User: The target is a bacterial EthD domain-containing protein: MIKVIAYYKNVEGKKFDIDYYLKKHLPFVQQICGESLKKISVDRGLFGNEPNSMPVYINVTHLYFENMDSFQSAMVPHFNKIFEDSPNFTDIEPVMQISEIIK

The starting binder is an antibody Fv: VH: QVQLVQSGAEVKKPGSSVKVSCKASGGTSRVPMSNWVRQAPGQGLEWMGGIIHILDLINYAQKFQGRVTITADKSTSTAYMELSSLRSEDTAVYYCARWEEGDDRVGDAMAVWGQGTTVTVSS VL: QSVLTQPPSASGTPGQRVTISCSGSSSNIGANDVNWYQQLPGTAPKLLIYDNNERPSGVPDRFSGSKSGTSASLAISGLQSEDEADYYCAAYDTSLNAFVFGGGIKLTVL

Computed backbone of the complex, before any changes:
């Protein structure tokens, strides 16, 4: 099983509309990917590494797929539509990573 | 308006490699995906592969797997396609193409095309 | 052989309606949206129709697309001499994980 991770850095002056993200954007992504997208996990940043520090990431989202082929089949034909929706909830460009789940 | 400007025509010998460049100009730096399509003389269009830039996710058509390498340089807004072990049947026009950024949501369509790069493979 | 099947040629006279077909399978047209490209001689392809039936800005409304099952159609009404070109259908194929094209159809305006 793999996951596609979007890391949204906490940057002064940038916005992240969590309400649109949870109510509009992620349901749209789920609809596009259908049963290939097995699970979504969304983390809100609380703190950084030091007392009273701001979080490093305001949001981290995990998208779970069975394997790379399942992810590619679901995502590649629709990536433009997902990409073009991002200005509706954020002006932060995410750092993306694809990871294999090993435990 | 975004324009894709490709490198110039090339004449190559069998067994060599060619690297075609595709530079985006006149638009924004937000490039979700780039595609490479070729067309042999008198033939149809053939997708070679593409890259989703933010993921560094590269897909190759099975026919070209092992001979094609697609790369991008975000700092120069330039994509590259390199085809190795050239044969006479690789003689074609090579296009870069991509999704159009903007208000139009064109799905998975290739809305913007480069002018094409003619590659001739002859002995 | 192209993955999507198109007739090799079609013809019509100015003012008439022409319909161009494209046949695929459940892994391409049956699963994903169809795009259409127009190619004038000696030029790069141009996007004509996306998402089965949508027109980009600047494409006249006499061009229309449709999809049914694993087949797609491009219709050109009010045919004009400048419509003489090659036309390609395209879709993503989920079993190949690749974009696939039809073989192209040469439209002649008589």
């Amino acid at each position: 099983m793999i996951k596609v991770i979007a890391y949204y850095k906490n940057v002064e002056g940038k916005k992240f509309d969590i309400d649109y993200y949870l109510k509009k954007h992620l349901p749209f992504v789920q609809q596009i990917c259908g049963e290939s997208l097995k699970k979504i996990s969304v983390d809100r940043g609380l703190f950084g590494n030091e007392p009273n520090s701001m979080p490093v990431y305001i949001n981290v989202t995990h998208l779970y797929f069975e394997n790379m082929d399942s992810f590619q089949s679901a995502m590649v034909p629709h990536f433009n539509k997902i990409f073009e929706d991002s200005p509706n909830f954020t002006d932060i460009e995410p750092v993306m990573q694809i990871s294999e789940i090993i435990k | 308006q975004v324009q894709l400007v490709q490198s110039g025509a090339e004449v190559k010998k069998p067994g060599s490699s060619v690297k075609v460049s595709c530079k985006a100009s006149g638009g924004t730096s937000r490039v979700p995906m780039s595609n490479w399509v070729r067309q042999a003389p008198g033939q149809g269009l053939e997708w070679m592969g593409g890259i989703i830039h933010i993921l560094d996710l590269i897909n190759y058509a099975q026919k070209f797997q092992g001979r094609v390498t697609i790369t991008a340089d975000k700092s120069t807004s330039t994509a590259y396609m390199e085809l190795s072990s050239l044969r006479s049947e690789d003689t074609a026009v090579y296009y870069c193409a991509r999704w159009e950024e903007g208000d139009d949501r064109v799905g998975d369509a290739m809305a913007v095309w480069g002018q094409g790069t003619t590659v001739t493979v002859s002995s | 052989q192209s993955v999507l099947t198109q007739p090799p040629s079609a013809s019509g006279t100015p003012g008439q309606r022409v319909t161009i077909s494209c046949s695929g399978s459940s892994s391409n047209i049956g699963a994903n949206d169809v795009n259409w490209y127009q190619q004038l001689p000696g030029t790069a392809p141009k996007l004509l129709i996306y998402d089965n039936n949508e027109r980009p800005s600047g494409v006249p409304d006499r061009f229309s697309g449709s999809k049914s099952g694993t087949s797609a159609s491009l219709a050109i009404s009010g045919l004009q001499s400048e419509d003489e070109a090659d036309y390609y259908c395209a879709a993503y194929d989920t079993s190949l994980n690749a974009f696939v094209f039809g073989g192209g159809i040469k439209l002649t305006v008589l």

Where do they meet?

Reply: All structures and outcomes here are computed, with nothing measured. H: and L: mark the binder's heavy and light chains, each numbered sequentially; target residues have no prefix.

CDR-H1 and CDR-H2 cover a hydrophobic patch of F71, F79, F83, P94, M96 and I98. CDR-H3 meets P77, N80 and E84. The light chain touches S73, V76 and P77, and forms salt bridges to K81 through L:D33 and L:D51.

User: Compare each step with the parent, the best design so far. H:L57 in CDR-H2 rests against F71. Does H:L57F help or harm binding?

Reply: Neither, really, in the prediction, so the parent stays. The ring adds M68, Q72 and V76, but lost light-chain contacts may offset that.

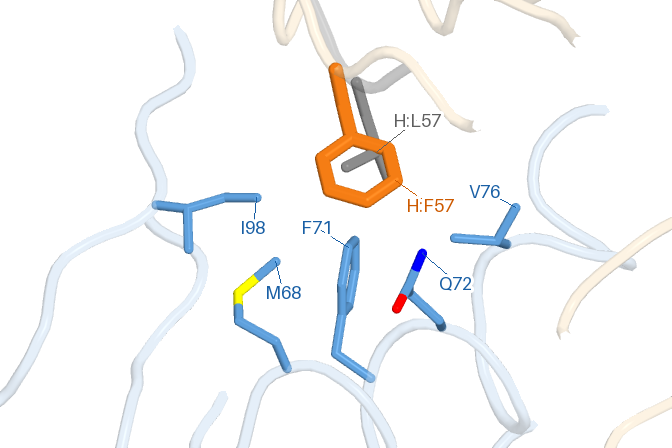
H:L57F beside M68, F71, Q72 and V76, with the old side chain gray, the new one orange and target residues blue. These views use one predicted model apiece and draw its polar contacts as dashes; the description keeps to bonds found in a majority of the models.

User: H:D108 in CDR-H3 touches P77, and L:Y92 in CDR-L3 touches V76 and P77. Does H:D108Y/L:Y92R lose affinity?

Reply: Yes, predicted affinity falls sharply. No reliable pose emerges, so contacts cannot explain the loss or assign it to either mutation.

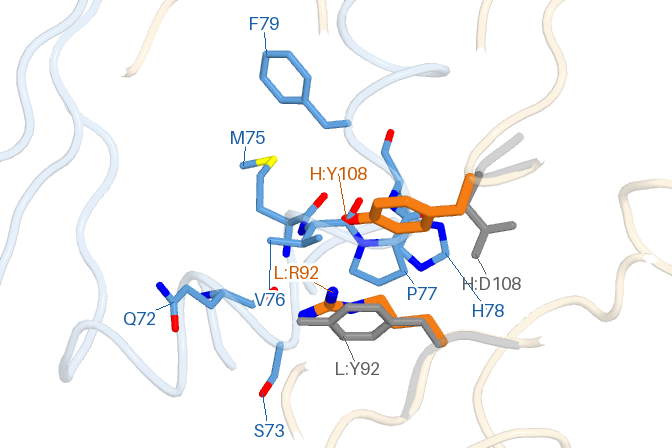
H:D108Y/L:Y92R laid onto the parent's pose, near V76, P77 and H78.

User: H:R30 in CDR-H1 grazes F83, S86 and P87. How's binding affected by H:R30E?

Reply: It isn't, really, as modelled. The glutamate sits near the like-charged E93, but this position may be too peripheral to matter.

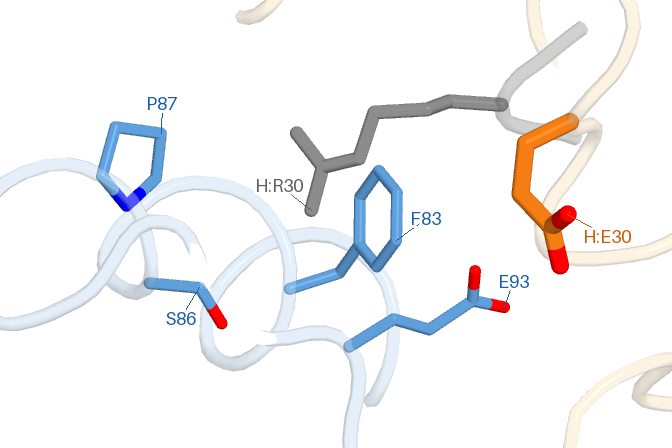
H:R30E near F83, S86, P87 and E93.

User: In CDR-H2, H:I52 contacts F79 and H:L57 contacts F71. Is H:I52M/H:L57Y better, worse or a tie?

Reply: A predicted tie, so the start remains the parent. Methionine adds V76, while tyrosine adds M68 and a hydrogen bond to Q72. Extra contacts alone don't ensure a gain.

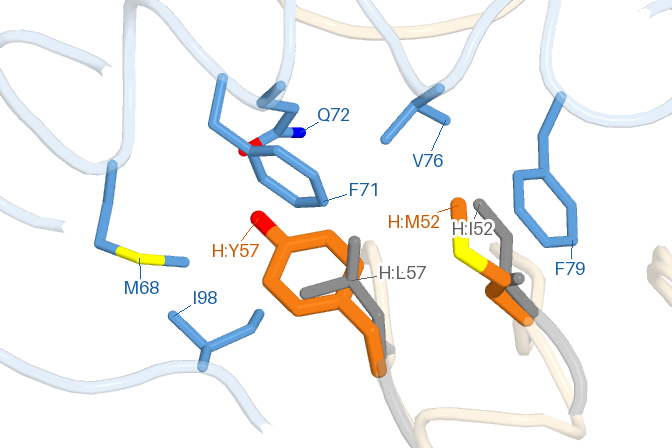
H:I52M/H:L57Y among M68, F71, Q72, V76 and F79.

User: H:P32 in CDR-H1 lies against F79 and F83, and H:L57 against F71. Tell me plainly whether H:P32I/H:L57F helps or harms.

Reply: It helps predicted binding and becomes the parent. Isoleucine keeps both phenylalanines, H:F57 again spreads across M68, F71, Q72 and V76, and the backbones of H:V106 and H:G107 now hydrogen-bond to E84. Since H:L57F alone ties, H:P32I seems to tip the balance, by itself or together with the ring.

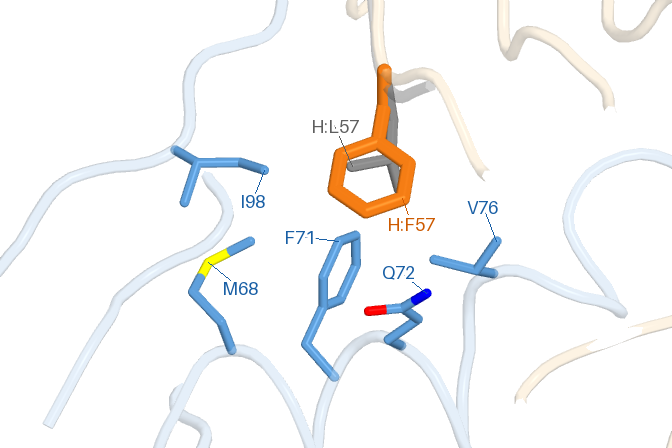
H:L57F beside M68, F71, Q72, V76 and I98.

User: Does H:F57S, replacing that ring on M68, F71, Q72 and V76, cost affinity?

Reply: Yes, computed affinity drops. Serine only brushes F71 and Q72, and H:L55 loses Q97 and I98. It is probably too small and polar for this patch.

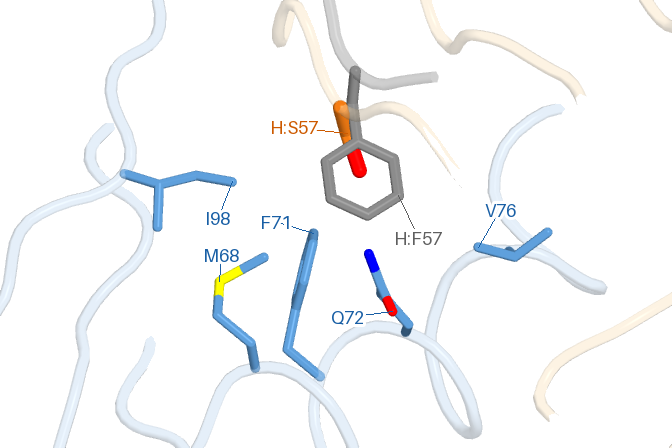
H:F57S near M68, F71, Q72 and V76.

User: L:D51 in CDR-L2 pairs with K81, and L:N97 in CDR-L3 touches Q72. How does L:D51E/L:N97T affect binding?

Reply: Negatively, by prediction. Glutamate keeps the salt bridge, but threonine hardly reaches Q72, and H:D108 loses hydrogen bonds to H78 and the K81 backbone. Either mutation could be unsettling this polar network.

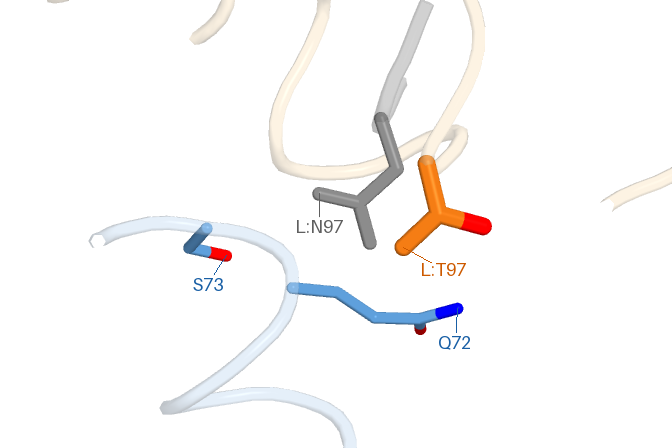
L:N97T beside Q72 and S73.

User: In this parent H:D108 touches P77, hydrogen-bonds to H78 and the K81 backbone, and forms a salt bridge with K81. Tag H:D108L as better, worse or tie.

Reply: Worse, by a large predicted margin. Leucine keeps only P77. It is similar in size to aspartate, so the missing carboxylate is the likely cause.

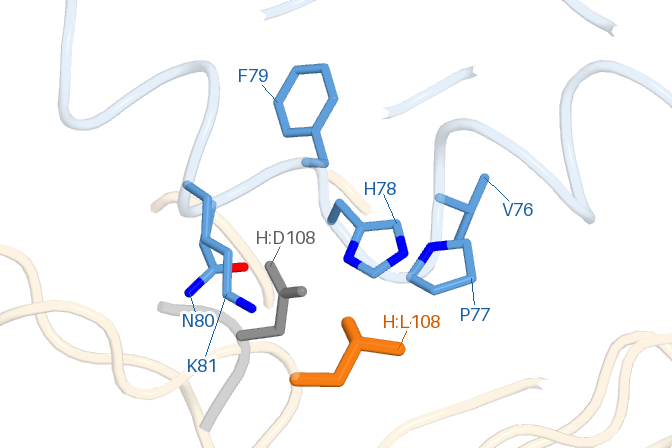
H:D108L near P77, H78 and K81.

User: H:I32 contacts F79 and F83, and H:R105 in CDR-H3 leans on E84. Does H:I32M/H:R105W help or harm?

Reply: It harms modelled binding. Methionine keeps both rings and tryptophan covers N80, K81 and E84, but both backbone bonds to E84 and the H:D108 salt bridge disappear. The indole may displace the loop, though neither mutation is isolated.

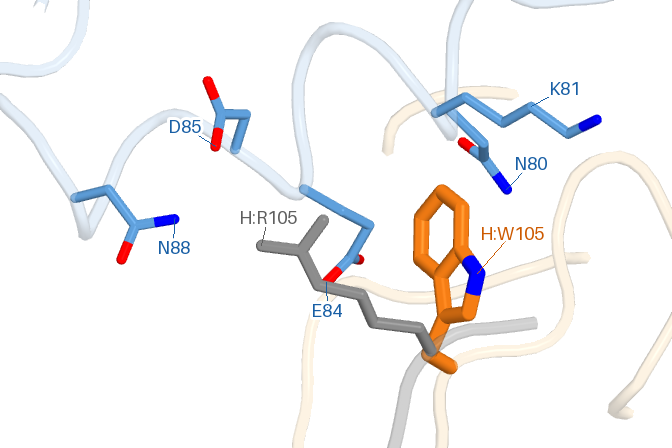
H:R105W beside N80, K81 and E84.

User: H:D104 in CDR-H3 skims E84, while H:D108 holds P77, H78 and K81. Does H:D104S/H:D108Y lose affinity?

Reply: Yes, a loss is predicted. Serine makes no lasting contact, and tyrosine retains only P77. That fits a need for aspartate at H:108, although H:D104S may contribute.

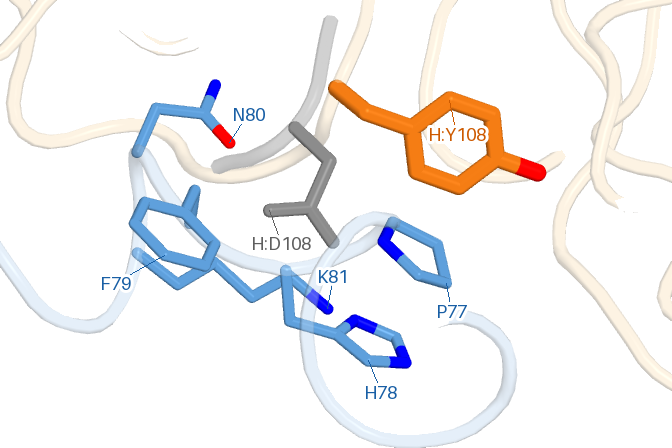
H:D108Y near P77, H78 and K81.

User: H:G107 in CDR-H3 bonds to E84 through its backbone. How's binding affected by H:G107L?

Reply: Negatively, as computed. Leucine touches K81 and E84, but the backbone bonds to E84 go, as does the bond from H:D108 to H78. Glycine probably permits a loop shape that a side chain disturbs.

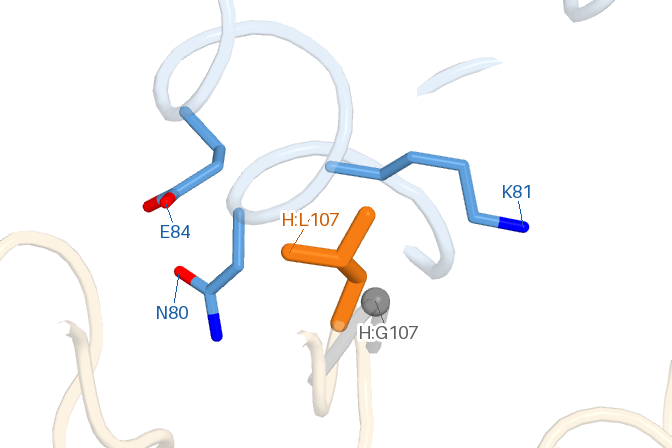
H:G107L beside N80, K81 and E84.

User: H:L55 in CDR-H2 nestles among F79, M96, Q97 and I98, and L:N97 touches Q72. Better, worse or tie for H:L55V/L:N97T?

Reply: Far worse, in the prediction. Valine loses F79 and Q97, threonine keeps Q72, and H:D108 lets go of P77 and H78. Valine may be too short, but L:N97T appears in both this and an earlier losing pair and could share responsibility.

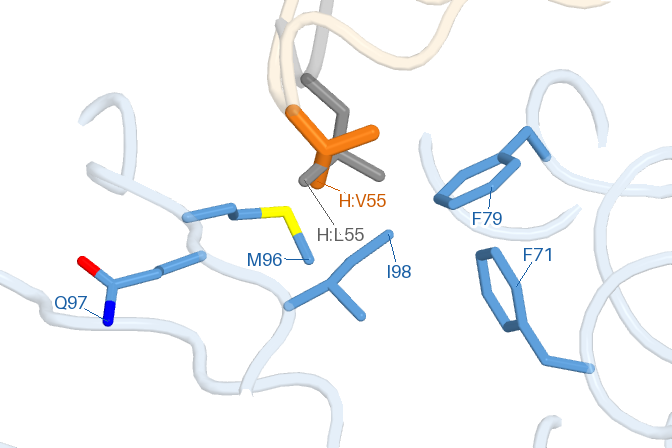
H:L55V among F79, M96, Q97 and I98.

User: H:E101 in CDR-H3 has no stable contact with the target. Does H:E101L help or harm?

Reply: It helps predicted binding, and this variant becomes the parent. Leucine reaches P87, although H:D108 gives up some contacts. The gain may come from the new hydrophobic contact, or from removing a negative charge near E84.

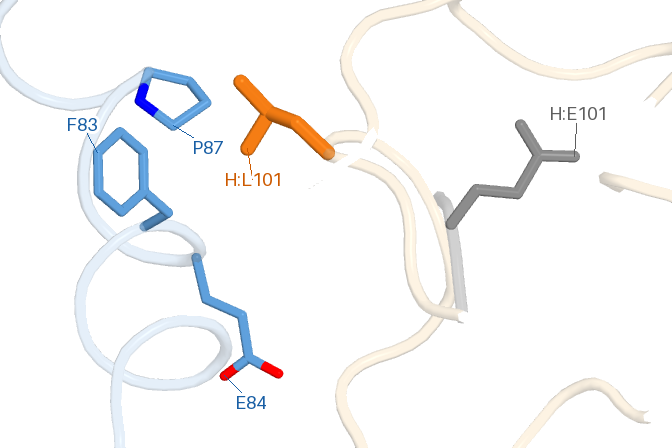
H:E101L near F83, E84 and P87, with the old binder laid onto the new pose.

User: H:N59 in CDR-H2 now only grazes Q72, and H:M110 in CDR-H3 makes no consistent target contact. Does H:N59S/H:M110F lose affinity?

Reply: No, it gains predicted affinity, and both mutations carry forward. Serine lightly touches Q72 and V76, and phenylalanine has no steady target partner either. The contacts don't explain this gain.

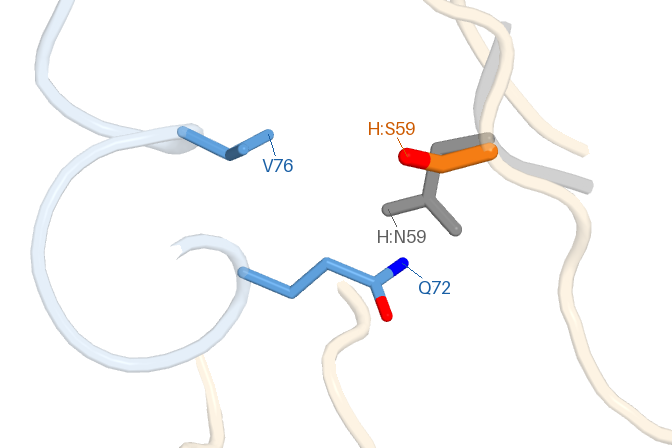
H:N59S beside Q72 and V76.

User: H:I32 still sits against F79 and F83. What does H:I32Y do to binding?

Reply: It greatly weakens modelled binding. Tyrosine finds no stable contact, and neighboring H:M33 loses F79 and N80. The ring is probably too bulky for this spot.

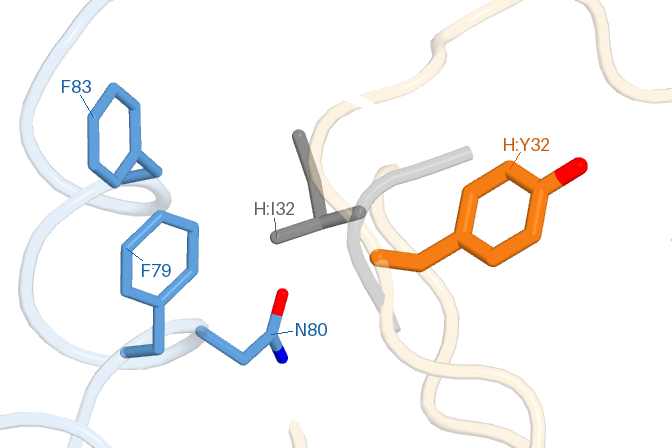
H:I32Y near F79, N80 and F83.

User: H:G107 still makes its backbone bond to E84. Is H:G107Y better, worse or a tie?

Reply: Much worse, as computed. Tyrosine merely brushes N80, that bond is gone, and H:M33 and H:I52 lose contacts too. As with leucine, the loop seems unable to accommodate the bulk.

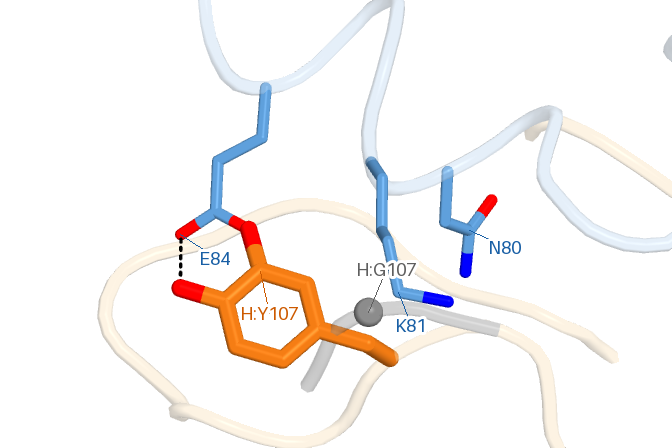
H:G107Y beside N80, K81 and E84.

User: H:I32 contacts F79 and F83, while L:N97 now touches Q72 and hydrogen-bonds to D69 and S73. Does H:I32Y/L:N97H help or harm?

Reply: It harms predicted binding severely. Histidine keeps D69 and Q72 but loses S73, and tyrosine again has no lasting contact. H:I32Y is very costly alone, so the histidine's effect is unclear.

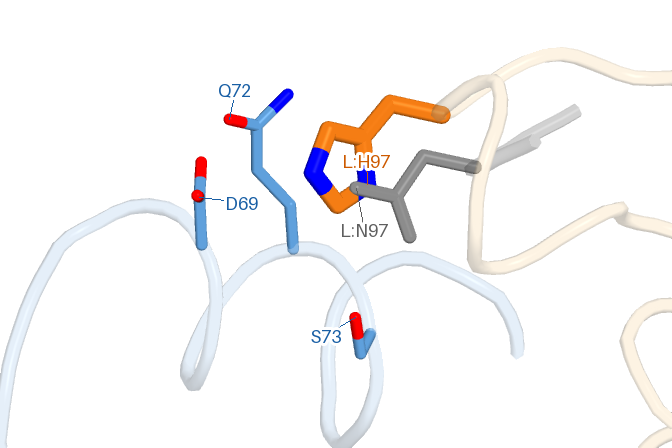
L:N97H near D69, Q72 and S73.

User: Which design comes out best overall?

Reply: The one carrying H:P32I/H:L57F/H:N59S/H:E101L/H:M110F. It is predicted to bind far better than the start, with a confidently modelled interface.

Its sequence is: VH: QVQLVQSGAEVKKPGSSVKVSCKASGGTSRVIMSNWVRQAPGQGLEWMGGIIHILDFISYAQKFQGRVTITADKSTSTAYMELSSLRSEDTAVYYCARWELGDDRVGDAFAVWGQGTTVTVSS VL: QSVLTQPPSASGTPGQRVTISCSGSSSNIGANDVNWYQQLPGTAPKLLIYDNNERPSGVPDRFSGSKSGTSASLAISGLQSEDEADYYCAAYDTSLNAFVFGGGIKLTVL

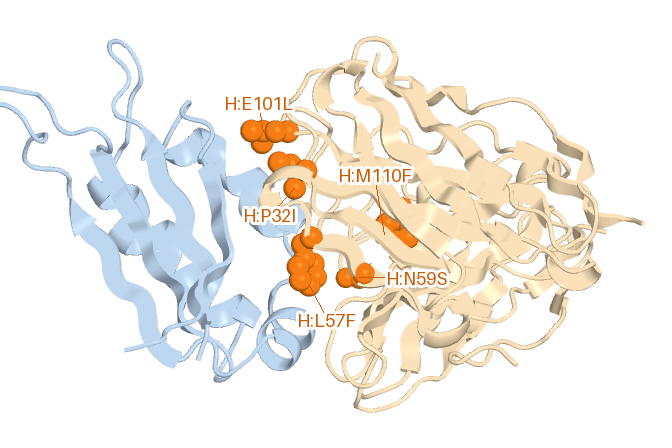
The whole final complex, with the target pale blue, the binder pale orange and side chains that differ from the start as orange spheres.

User: What does this target want from a binder?

Reply: The predictions favor well-fitted hydrophobic side chains on the nonpolar patch: isoleucine at H:32 against F79 and F83, probably leucine at H:55 between F79 and the M96 to I98 strand, and a large residue such as phenylalanine at H:57 on F71. Leucine at H:101 extends the interface to P87.

On the polar side, they favor glycine at H:107 for backbone bonding to E84, and aspartate at H:108 for H78 and K81, with L:D33 and L:D51 also pairing with K81. L:Y92 and L:N97 are worth keeping near Q72 and S73, and H:S59 and H:F110 are favored together, though none of these is isolated.

They argue against tyrosine at H:32, serine at H:57, bulk at H:107 and removing the carboxylate at H:108.